Mutating a minibinder against an RNA pseudouridine synthase

The target is an RNA pseudouridine synthase from Verrucomicrobiota.

Target sequence: MILPAISKPGPTTASGAATPEKTTIAEITTPTIVNRLDRETSGLVLVAKTAAAARRFGLLMQEHRLHKEYLAIVWGWPEWETEIVDAPLDRQGKHQASAIWLKQMIHPDGAPAQTEFRVEKRFTGSTSSGNHFALIRAIPKTGRTHQIRVHLASLDCPIVGDKIYGPDEKLYLEFIETGWTAKLEHQLLLPRHALHSSKLAIENGQQWTSSPPAEMFAPLS

Starting binder sequence: MKKYKVKDEGYLEIEDEDDFLILSISYSIPDELKIAVSPNATAEEIADAIVEFIRENGYEIIELE

The predicted pose of the binder on its target:
């Protein structure tokens, strides 16, 4: 790669009789992640092998021809079996003071965001803790930053282990300063939020699945 | 499919399916893969390049198969 080229080529001269080579073999393919996950979110990541594959995937996303499912372990027992949150999201710092620069919020001026939630199962944690938890299937119709996490928190069912949207955002600030500690483990239970990308499916096409990691369920045992 | 152990308890699984490699991961990886391969690279060569890139970013990865 050469940089910011600036110069205008001379006007005319073909470089002579050099055979046009398969110098196109200099074409380099850069495999590309086509679906991003939040930091700490586990699950499916698709890597397009070629630029053409990446473009094709992007068109499917643009045309809303992808079905996505996530699994989450949340605090509490939801009062609902299914719920749809249709609430726009924006970065919190645009609208109010925010200790966490990347934190998102529901705000009417935000980007459209919609997530369907279904309760898969309700649990009581170990008898020593007595906490209520639920396994939630999340089906986002849009892909905004932190969307599932913010929408679940808005239902008063934050994801277990979520440092920003869980019991106290100060735990995120503490984590940055100290790393993972026994104090944080006591309050958050898990070092990574319990959110897993479990299914991707193309309309009338392929689908892929991923089983959640065992540690995601540790609070239930 | 290739399976890897990451950081003691983490995992990475890579499956080849046509135009894509399907990763199933238990941890974050960088959003951009800074790798370049031949247009004729096999799925295995691409997978190896991804794993090496992840190692270069400080992850300990051990192939299980």
């Amino acid at each position: 790669m050469i940089l910011p080229a600036i110069s205008k080529p001379g006007p005319t001269t073909a470089s002579g009789a050099a055979t046009p080579e398969k110098t196109t073999i200099a074409e380099i393919t850069t495999p590309t992640i086509v679906n991003r996950l939040d930091r700490e979110t586990s699950g499916l990541v698709l890597v397009a092998k070629t630029a053409a594959a990446a473009r094709r995937f992007g068109l499917l996303m643009q045309e809303h021809r992808l079905h996505k499912e996530y699994l989450a372990i949340v605090w509490g027992w939801p009062e609902w079996e299914t719920e749809i949150v249709d609430a726009p999201l924006d970065r919190q710092g645009k609208h109010q003071a925010s200790a966490i620069w990347l934190k998102q919020m529901i705000h009417p001026d935000g980007a459209p965001a919609q997530t369907e939630f279904r309760v898969e199962k309700r649990f009581t944690g170990s008898t020593s803790s007595g906490n209520h938890f639920a396994l939630i299937r999340a089906i986002p119709k849009t892909g905004r930053t932190h969307q599932i996490r913010v929408h679940l928190a808005s239902l008063d069912c934050p994801i277990v282990g979520d440092k920003i949207y869980g019991p106290d955002e100060k735990l995120y600030l503490e984590f940055i300063e100290t790393g993972w500690t026994a104090k944080l483990e006591h309050q958050l239970l898990l070092p990574r939020h319990a959110l897993h990308s479990s299914k991707l499916a193309i309309e009338n096409g392929q689908q892929w699945t991923s089983s959640p990691p065992a540690e995601m369920f540790a609070p239930l045992s | 499919m290739k399976k890897y152990k990451v950081k003691d308890e983490g995992y990475l699984e890579i499956e080849d399916e046509d135009d894509f490699l399907i990763l199933s991961i238990s941890y974050s990886i960088p959003d951009e893969l800074k790798i370049a391969v031949s247009p004729n690279a096999t799925a295995e060569e691409i997978a190896d390049a991804i794993v090496e890139f992840i190692r270069e970013n400080g992850y300990e990865i051990i192939e299980l198969e």

Nothing here has been measured; every structure and outcome is a computed prediction.

Problem 1. Each round mutates the template, the best binder so far, initially the starting sequence. Is D18->E/S28->N favourable for binding?

Solution. No, it is predicted to be strongly unfavourable. Binder E18 keeps the backbone hydrogen bond to target K49, but binder N28 loses the serine's contacts with target R39 and E40. That loosened loop may explain the drop, though neither mutation is tested alone. The template stays.

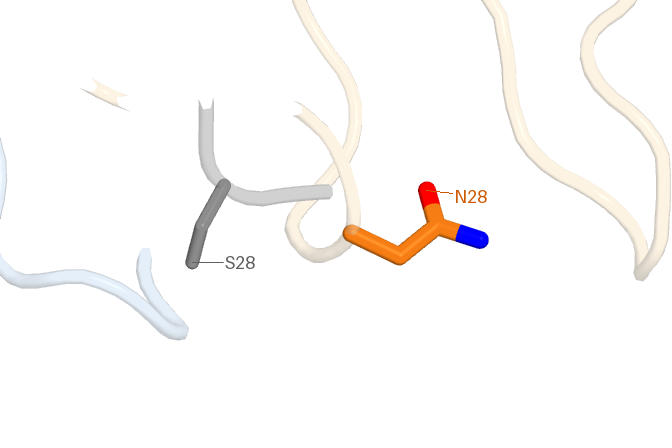
S28->N, with the old binder laid onto the new pose, the old side chain gray and the new orange; target residues, otherwise blue, are too distant to appear. The close-ups each come from a single predicted structure, whose polar contacts are dashed; the discussion ignores those that don't recur across predictions.

Problem 2. Does the L23->V/A36->Y variant bind more tightly than the template?

Solution. No, much less tightly, as modelled. Binder V23 retains its backbone pairing with target V45 but loses leucine's packing against target V45 and V47. Binder Y36 gains contact with target I28 and T30, apparently too little to offset the shorter strand residue. Both mutations are dropped.

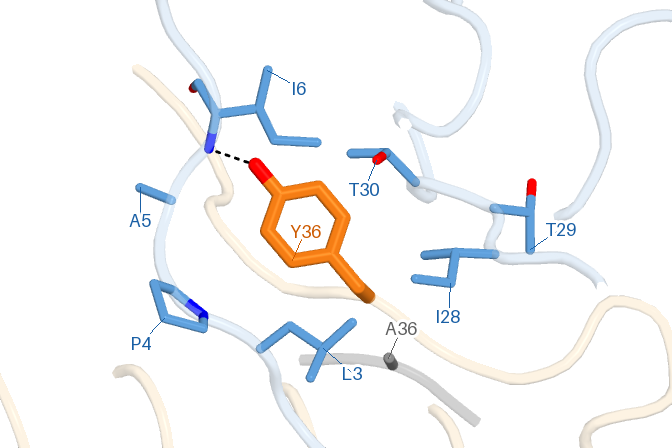
A36->Y, with target residues including I28, T29 and T30.

Problem 3. Does L33->F/I50->E improve affinity?

Solution. No, predicted affinity drops sharply. Binder L33 and I50 both rest against target V47 in the template. The phenylalanine only grazes target I33, the glutamate finds no lasting partner, and the binder shifts. Extra bulk and charge probably suit this nonpolar patch poorly, and the template stands.

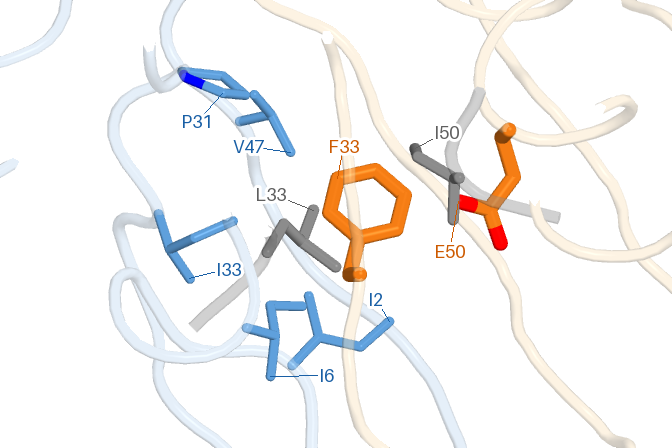
L33->F/I50->E, with target residues including P31, I33 and V47.

Problem 4. Would I25->M/Y27->H be a gain or a loss for binding?

Solution. A predicted gain. Binder Y27 hardly reaches target R192, whereas histidine lies against it and forms a hydrogen bond, plausibly through an accepting ring nitrogen. Binder M25 keeps the backbone bond to target G43 but loses contact with target V45. The pair enters the template together.

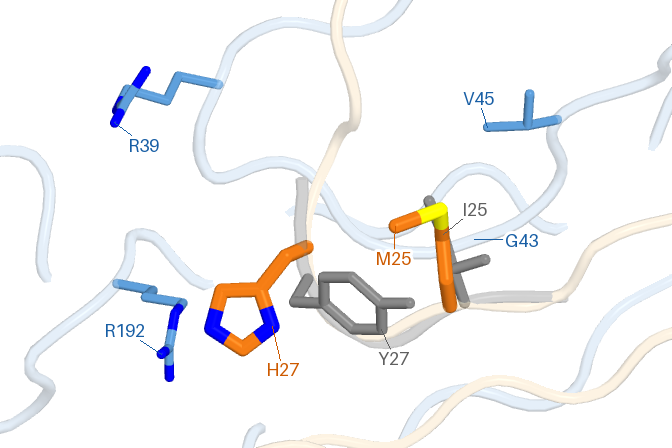
I25->M/Y27->H, with target R39, G43, V45 and R192.

Problem 5. Is D19->E/S28->N/P30->V a favourable change?

Solution. Yes, it is computed to be favourable. Binder N28 keeps serine's contacts with target R39 and adds hydrogen bonds to the target backbone at L37 and T41. Binder V30 settles against target I33, which proline only brushes, while binder E19 loses the salt bridge to target R56. S28->N also belongs to the losing pair in round 1, so its value may depend on its neighbours. All three mutations are kept.

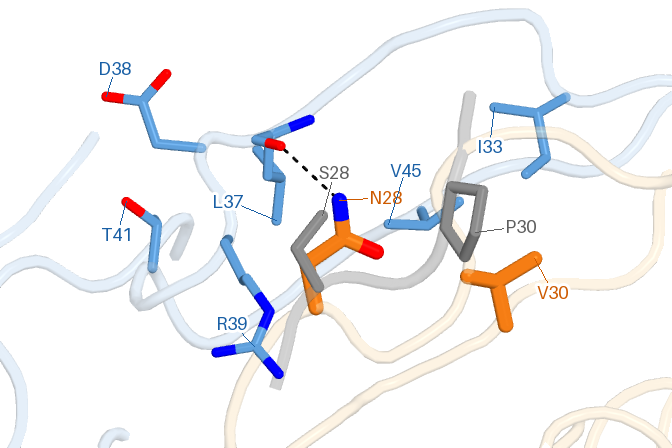
S28->N/P30->V, with target residues including I33, L37, R39 and T41.

Problem 6. Does E19->Y/H27->D/L33->M give tighter binding than the template?

Solution. No, predicted binding is far weaker. The binder shifts and all three positions disengage: 19 from target K49 and A53, 27 from target E40 and R192, and 33 from target I33 and V47. Target E40 may repel the new aspartate, but the blame cannot be assigned. The template is unchanged.

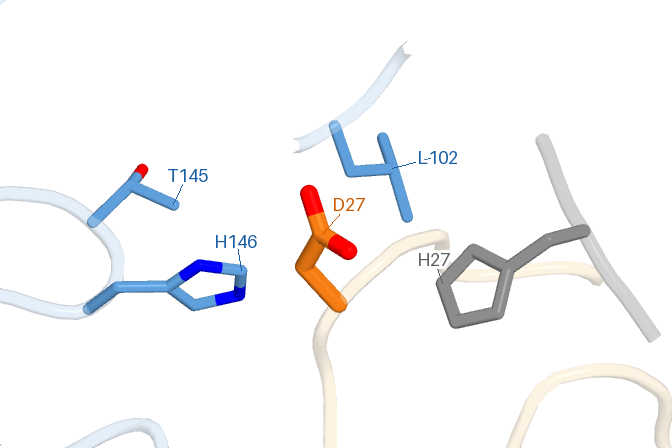
H27->D, with the old binder laid onto the new pose and target L102, T145 and H146 drawn.

Problem 7. Does D16->Y/P39->L raise the binder's affinity?

Solution. No, computed affinity is about steady. Binder Y16 gives up aspartate's salt bridge to target K49. Binder L39, which has the backbone NH that proline lacks, gains a backbone hydrogen bond with target E27. The effects may cancel, and neither mutation is kept.

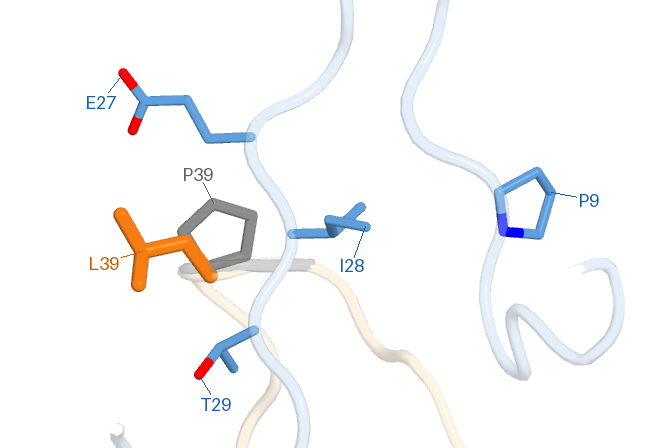
P39->L, with target P9, E27, I28 and T29.

Problem 8. Would binding gain or lose from S26->D/P39->V?

Solution. It is predicted to gain. Binder V39 preserves proline's contacts with target E27 and I28 and adds a backbone bond to that glutamate. Binder D26 leans on target P213, where serine makes only glancing contacts. Although binder N28 lets go of target R39, both mutations join the template.

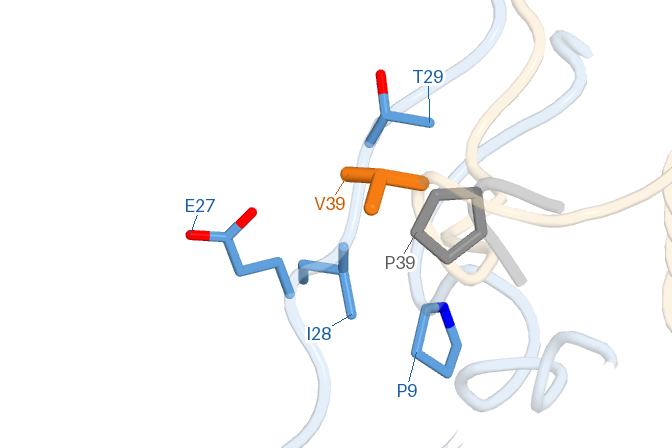
P39->V, with target P9, E27, I28 and T29.

Problem 9. Is I22->M/A36->Q/S38->A favourable for binding?

Solution. It is neutral in the prediction. Binder M22 adds target L44 to isoleucine's partners, target L46 and W208. Binder Q36 meets target I28 more fully than alanine does, and binder position 38 remains peripheral. The added contact brings no evident benefit, so the template stays.

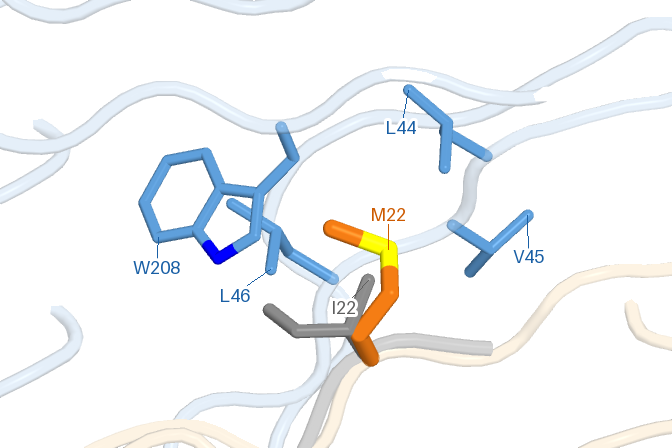
I22->M, with target L44, V45, L46 and W208.

Problem 10. Does the D31->Y/V37->T variant bind more tightly?

Solution. No, about as tightly, as modelled. Binder Y31 spreads over target R36, D38 and R39, a loop that aspartate only skims. Binder T37, similar in shape to valine, keeps its contacts with target T29 and P31. Packing lost at binder F20, H27 and N28 may offset the additions. Neither mutation is retained.

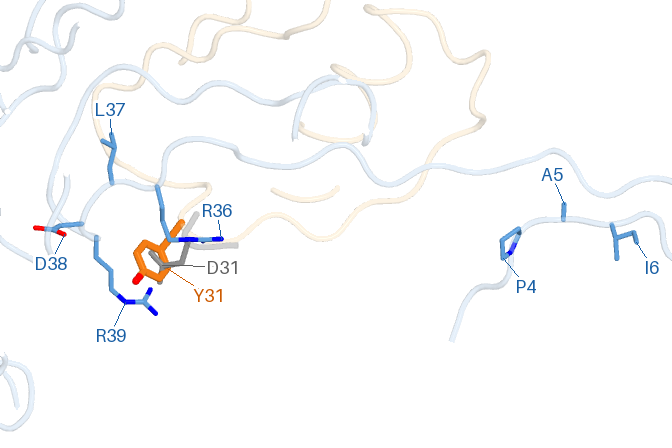
D31->Y, with target residues including R36, D38 and R39.

Problem 11. Does F20->E/V37->T improve affinity?

Solution. No, predicted affinity falls steeply. Binder E20 still touches target F57 and W208 but exchanges target V47 and A48 for L46. Binder T37 again preserves valine's contacts, as in the neutral round 10, so the likelier cause is a carboxylate placed among nonpolar side chains. The template stands.

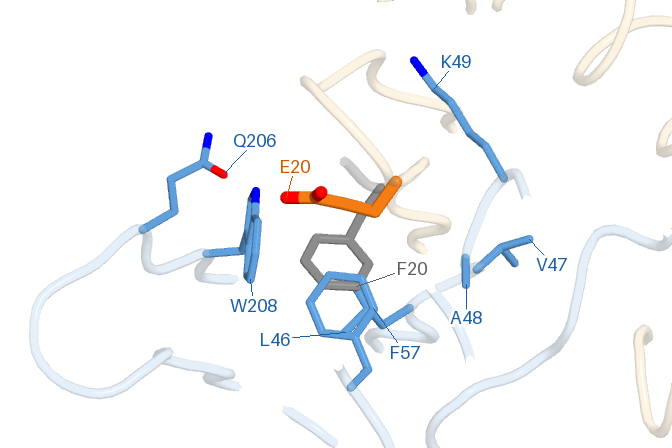
F20->E, with target residues including L46, V47, F57 and W208.

Problem 12. Would E17->H/I22->M/E63->Q be a gain or a loss?

Solution. Neither one, by the computation. Binder H17 stays against target W208 and adds a hydrogen bond to it, binder M22 again reaches target L44, and binder position 63 has no stable contact before or after. The contacts do not explain why nothing improves. All three are set aside.

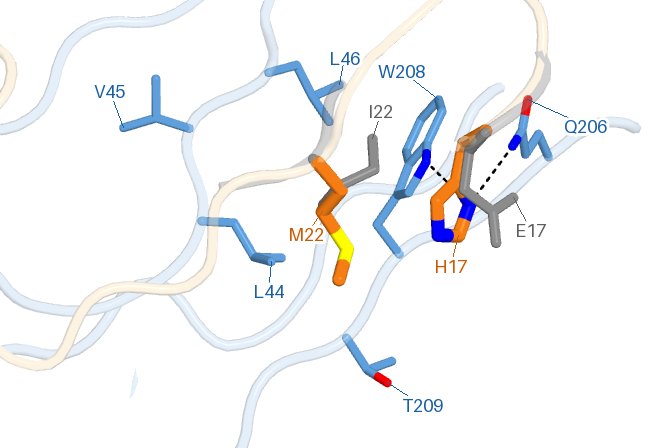
E17->H/I22->M, with target residues including L44, L46 and W208.

Problem 13. Is D26->S/H27->Y/V30->L a favourable change?

Solution. It is predicted to be neither favourable nor harmful. Binder S26 and L30 draw back from target P213 and I33, respectively. Binder Y27 loses histidine's hydrogen bonds but lies against target R39, E40 and R192, while binder N28 regains target R39, perhaps compensating. The template is unchanged.

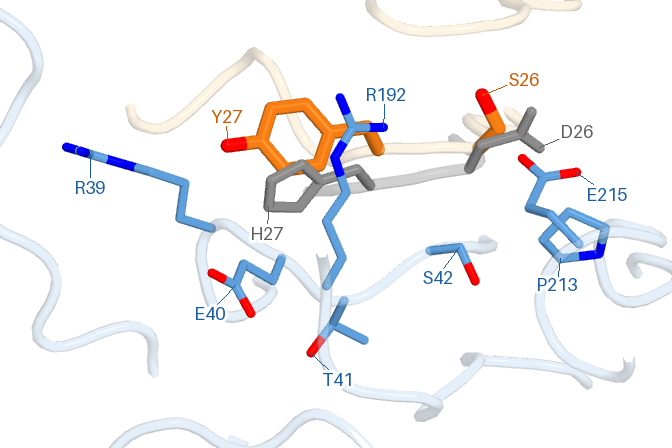
D26->S/H27->Y, with target residues including R39, E40, R192 and P213.

Problem 14. Does the I22->M/D31->Y variant hold the target more tightly?

Solution. No, modelled binding is about as tight. Binder M22 adds target L44 once more, and binder Y31 engages target R36 and R39 in place of aspartate's faint contacts. In a possible trade, binder V30 loses target I33 and binder Y59 loses its hydrogen bond to target R39. Neither mutation is kept.

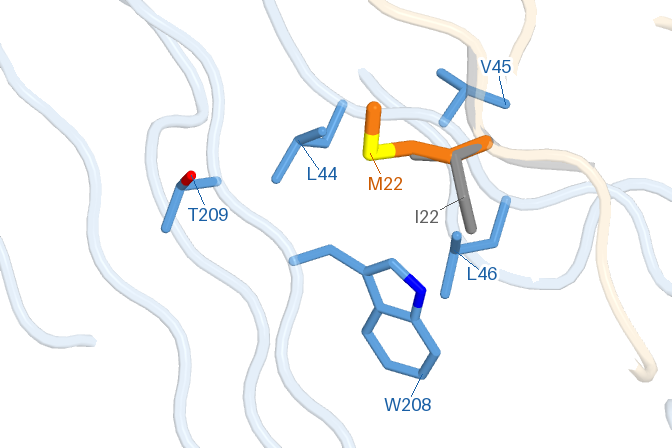
I22->M, with target residues including L44, L46 and W208.

Problem 15. Does F20->Y/N57->L increase affinity?

Solution. No, expected affinity is roughly steady. Binder Y20 loses target V47 but keeps phenylalanine's contacts with target A48, F57 and W208, suggesting that either aromatic ring fits. Binder position 57 has no lasting target partner in either form. The template stays.

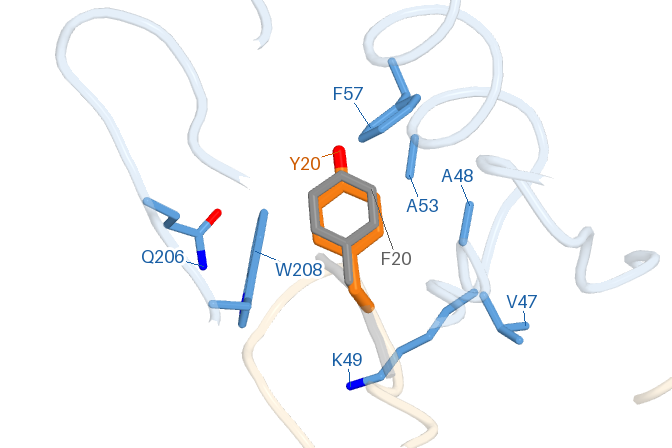
F20->Y, with target residues including A48, F57 and W208.

Problem 16. Would L23->R/N28->Y/Y59->E be a gain or a loss for binding?

Solution. A large predicted loss. The variant cannot be placed reliably on the target, so its contacts are unknown. In the template, binder L23 covers target V45 and V47, binder N28 bonds to the target backbone, and binder Y59 bonds to target R39. Burying arginine or crowding the loop could disrupt these, but that is conjecture. All three are discarded.

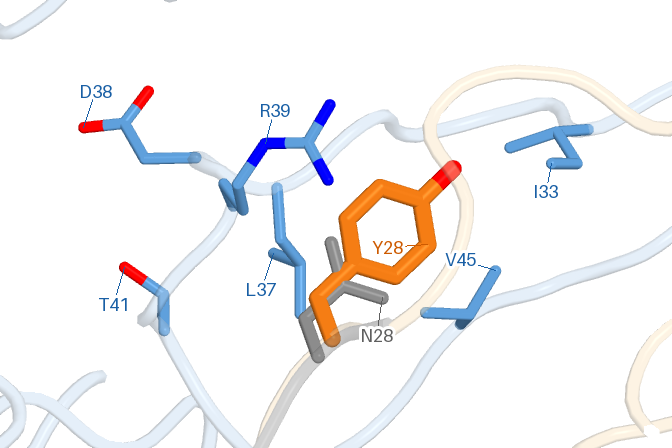
N28->Y, with target residues including L37, D38, R39 and T41.

Problem 17. Is L21->V/N28->L/V39->R favourable for binding?

Solution. No, it is computed to be very unfavourable. Binder V21 keeps leucine's contacts, and binder R39 loses target I28 but gains a salt bridge to target E27. Binder L28 merely rests against target R39, without asparagine's hydrogen bonds to target L37, D38 and T41, and the binder shifts. The missing amide is a plausible cause. The template stands.

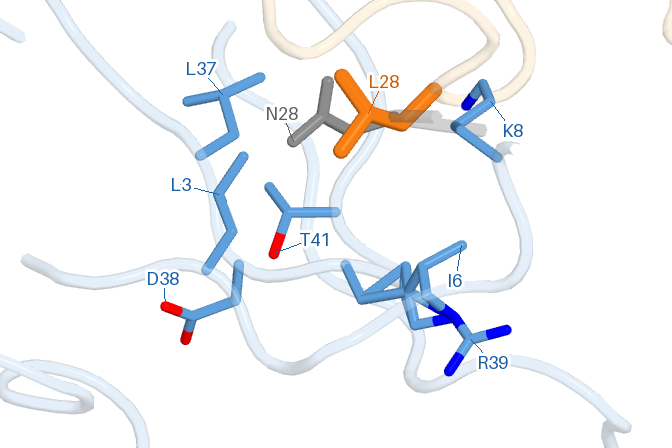
N28->L, with target residues including L37, D38, R39 and T41.

The best design overall is the template from round 8, carrying D19->E/I25->M/S26->D/Y27->H/S28->N/P30->V/P39->V. It is predicted to bind far better than the start, with a confidently modelled interface.

Final binder sequence: MKKYKVKDEGYLEIEDEDEFLILSMDHNIVDELKIAVSVNATAEEIADAIVEFIRENGYEIIELE

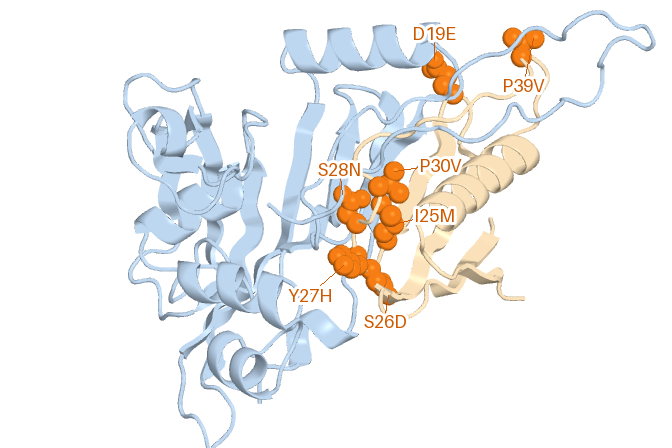
The final complex, with the target pale blue, the binder pale orange and side chains that differ from the start as orange spheres.

The predictions favour a binder whose backbone at positions 19, 21, 23 and 25 pairs with target K49, V47, V45 and G43. Around that strand they favour nonpolar side chains: an aromatic ring at binder 20 against target F57 and W208, isoleucine or methionine at binder 22, and binder L23, L33 and I50 over target V47.

In the loops, the favoured combination has binder N28 bonding to the target backbone, histidine or tyrosine at binder 27 beside target R192, binder V30 against target I33, and backbone bonds from binder V37 and V39 to target T29 and E27. These preferences are inferred from grouped mutations.

The predictions argue against charge at binder 20, 23 or 50, a shorter side chain at 23, aspartate at 27, bulky replacements for asparagine at 28, and phenylalanine or methionine at 33. Extra contact at binder 22, 31 or 36 brings no evident predicted gain.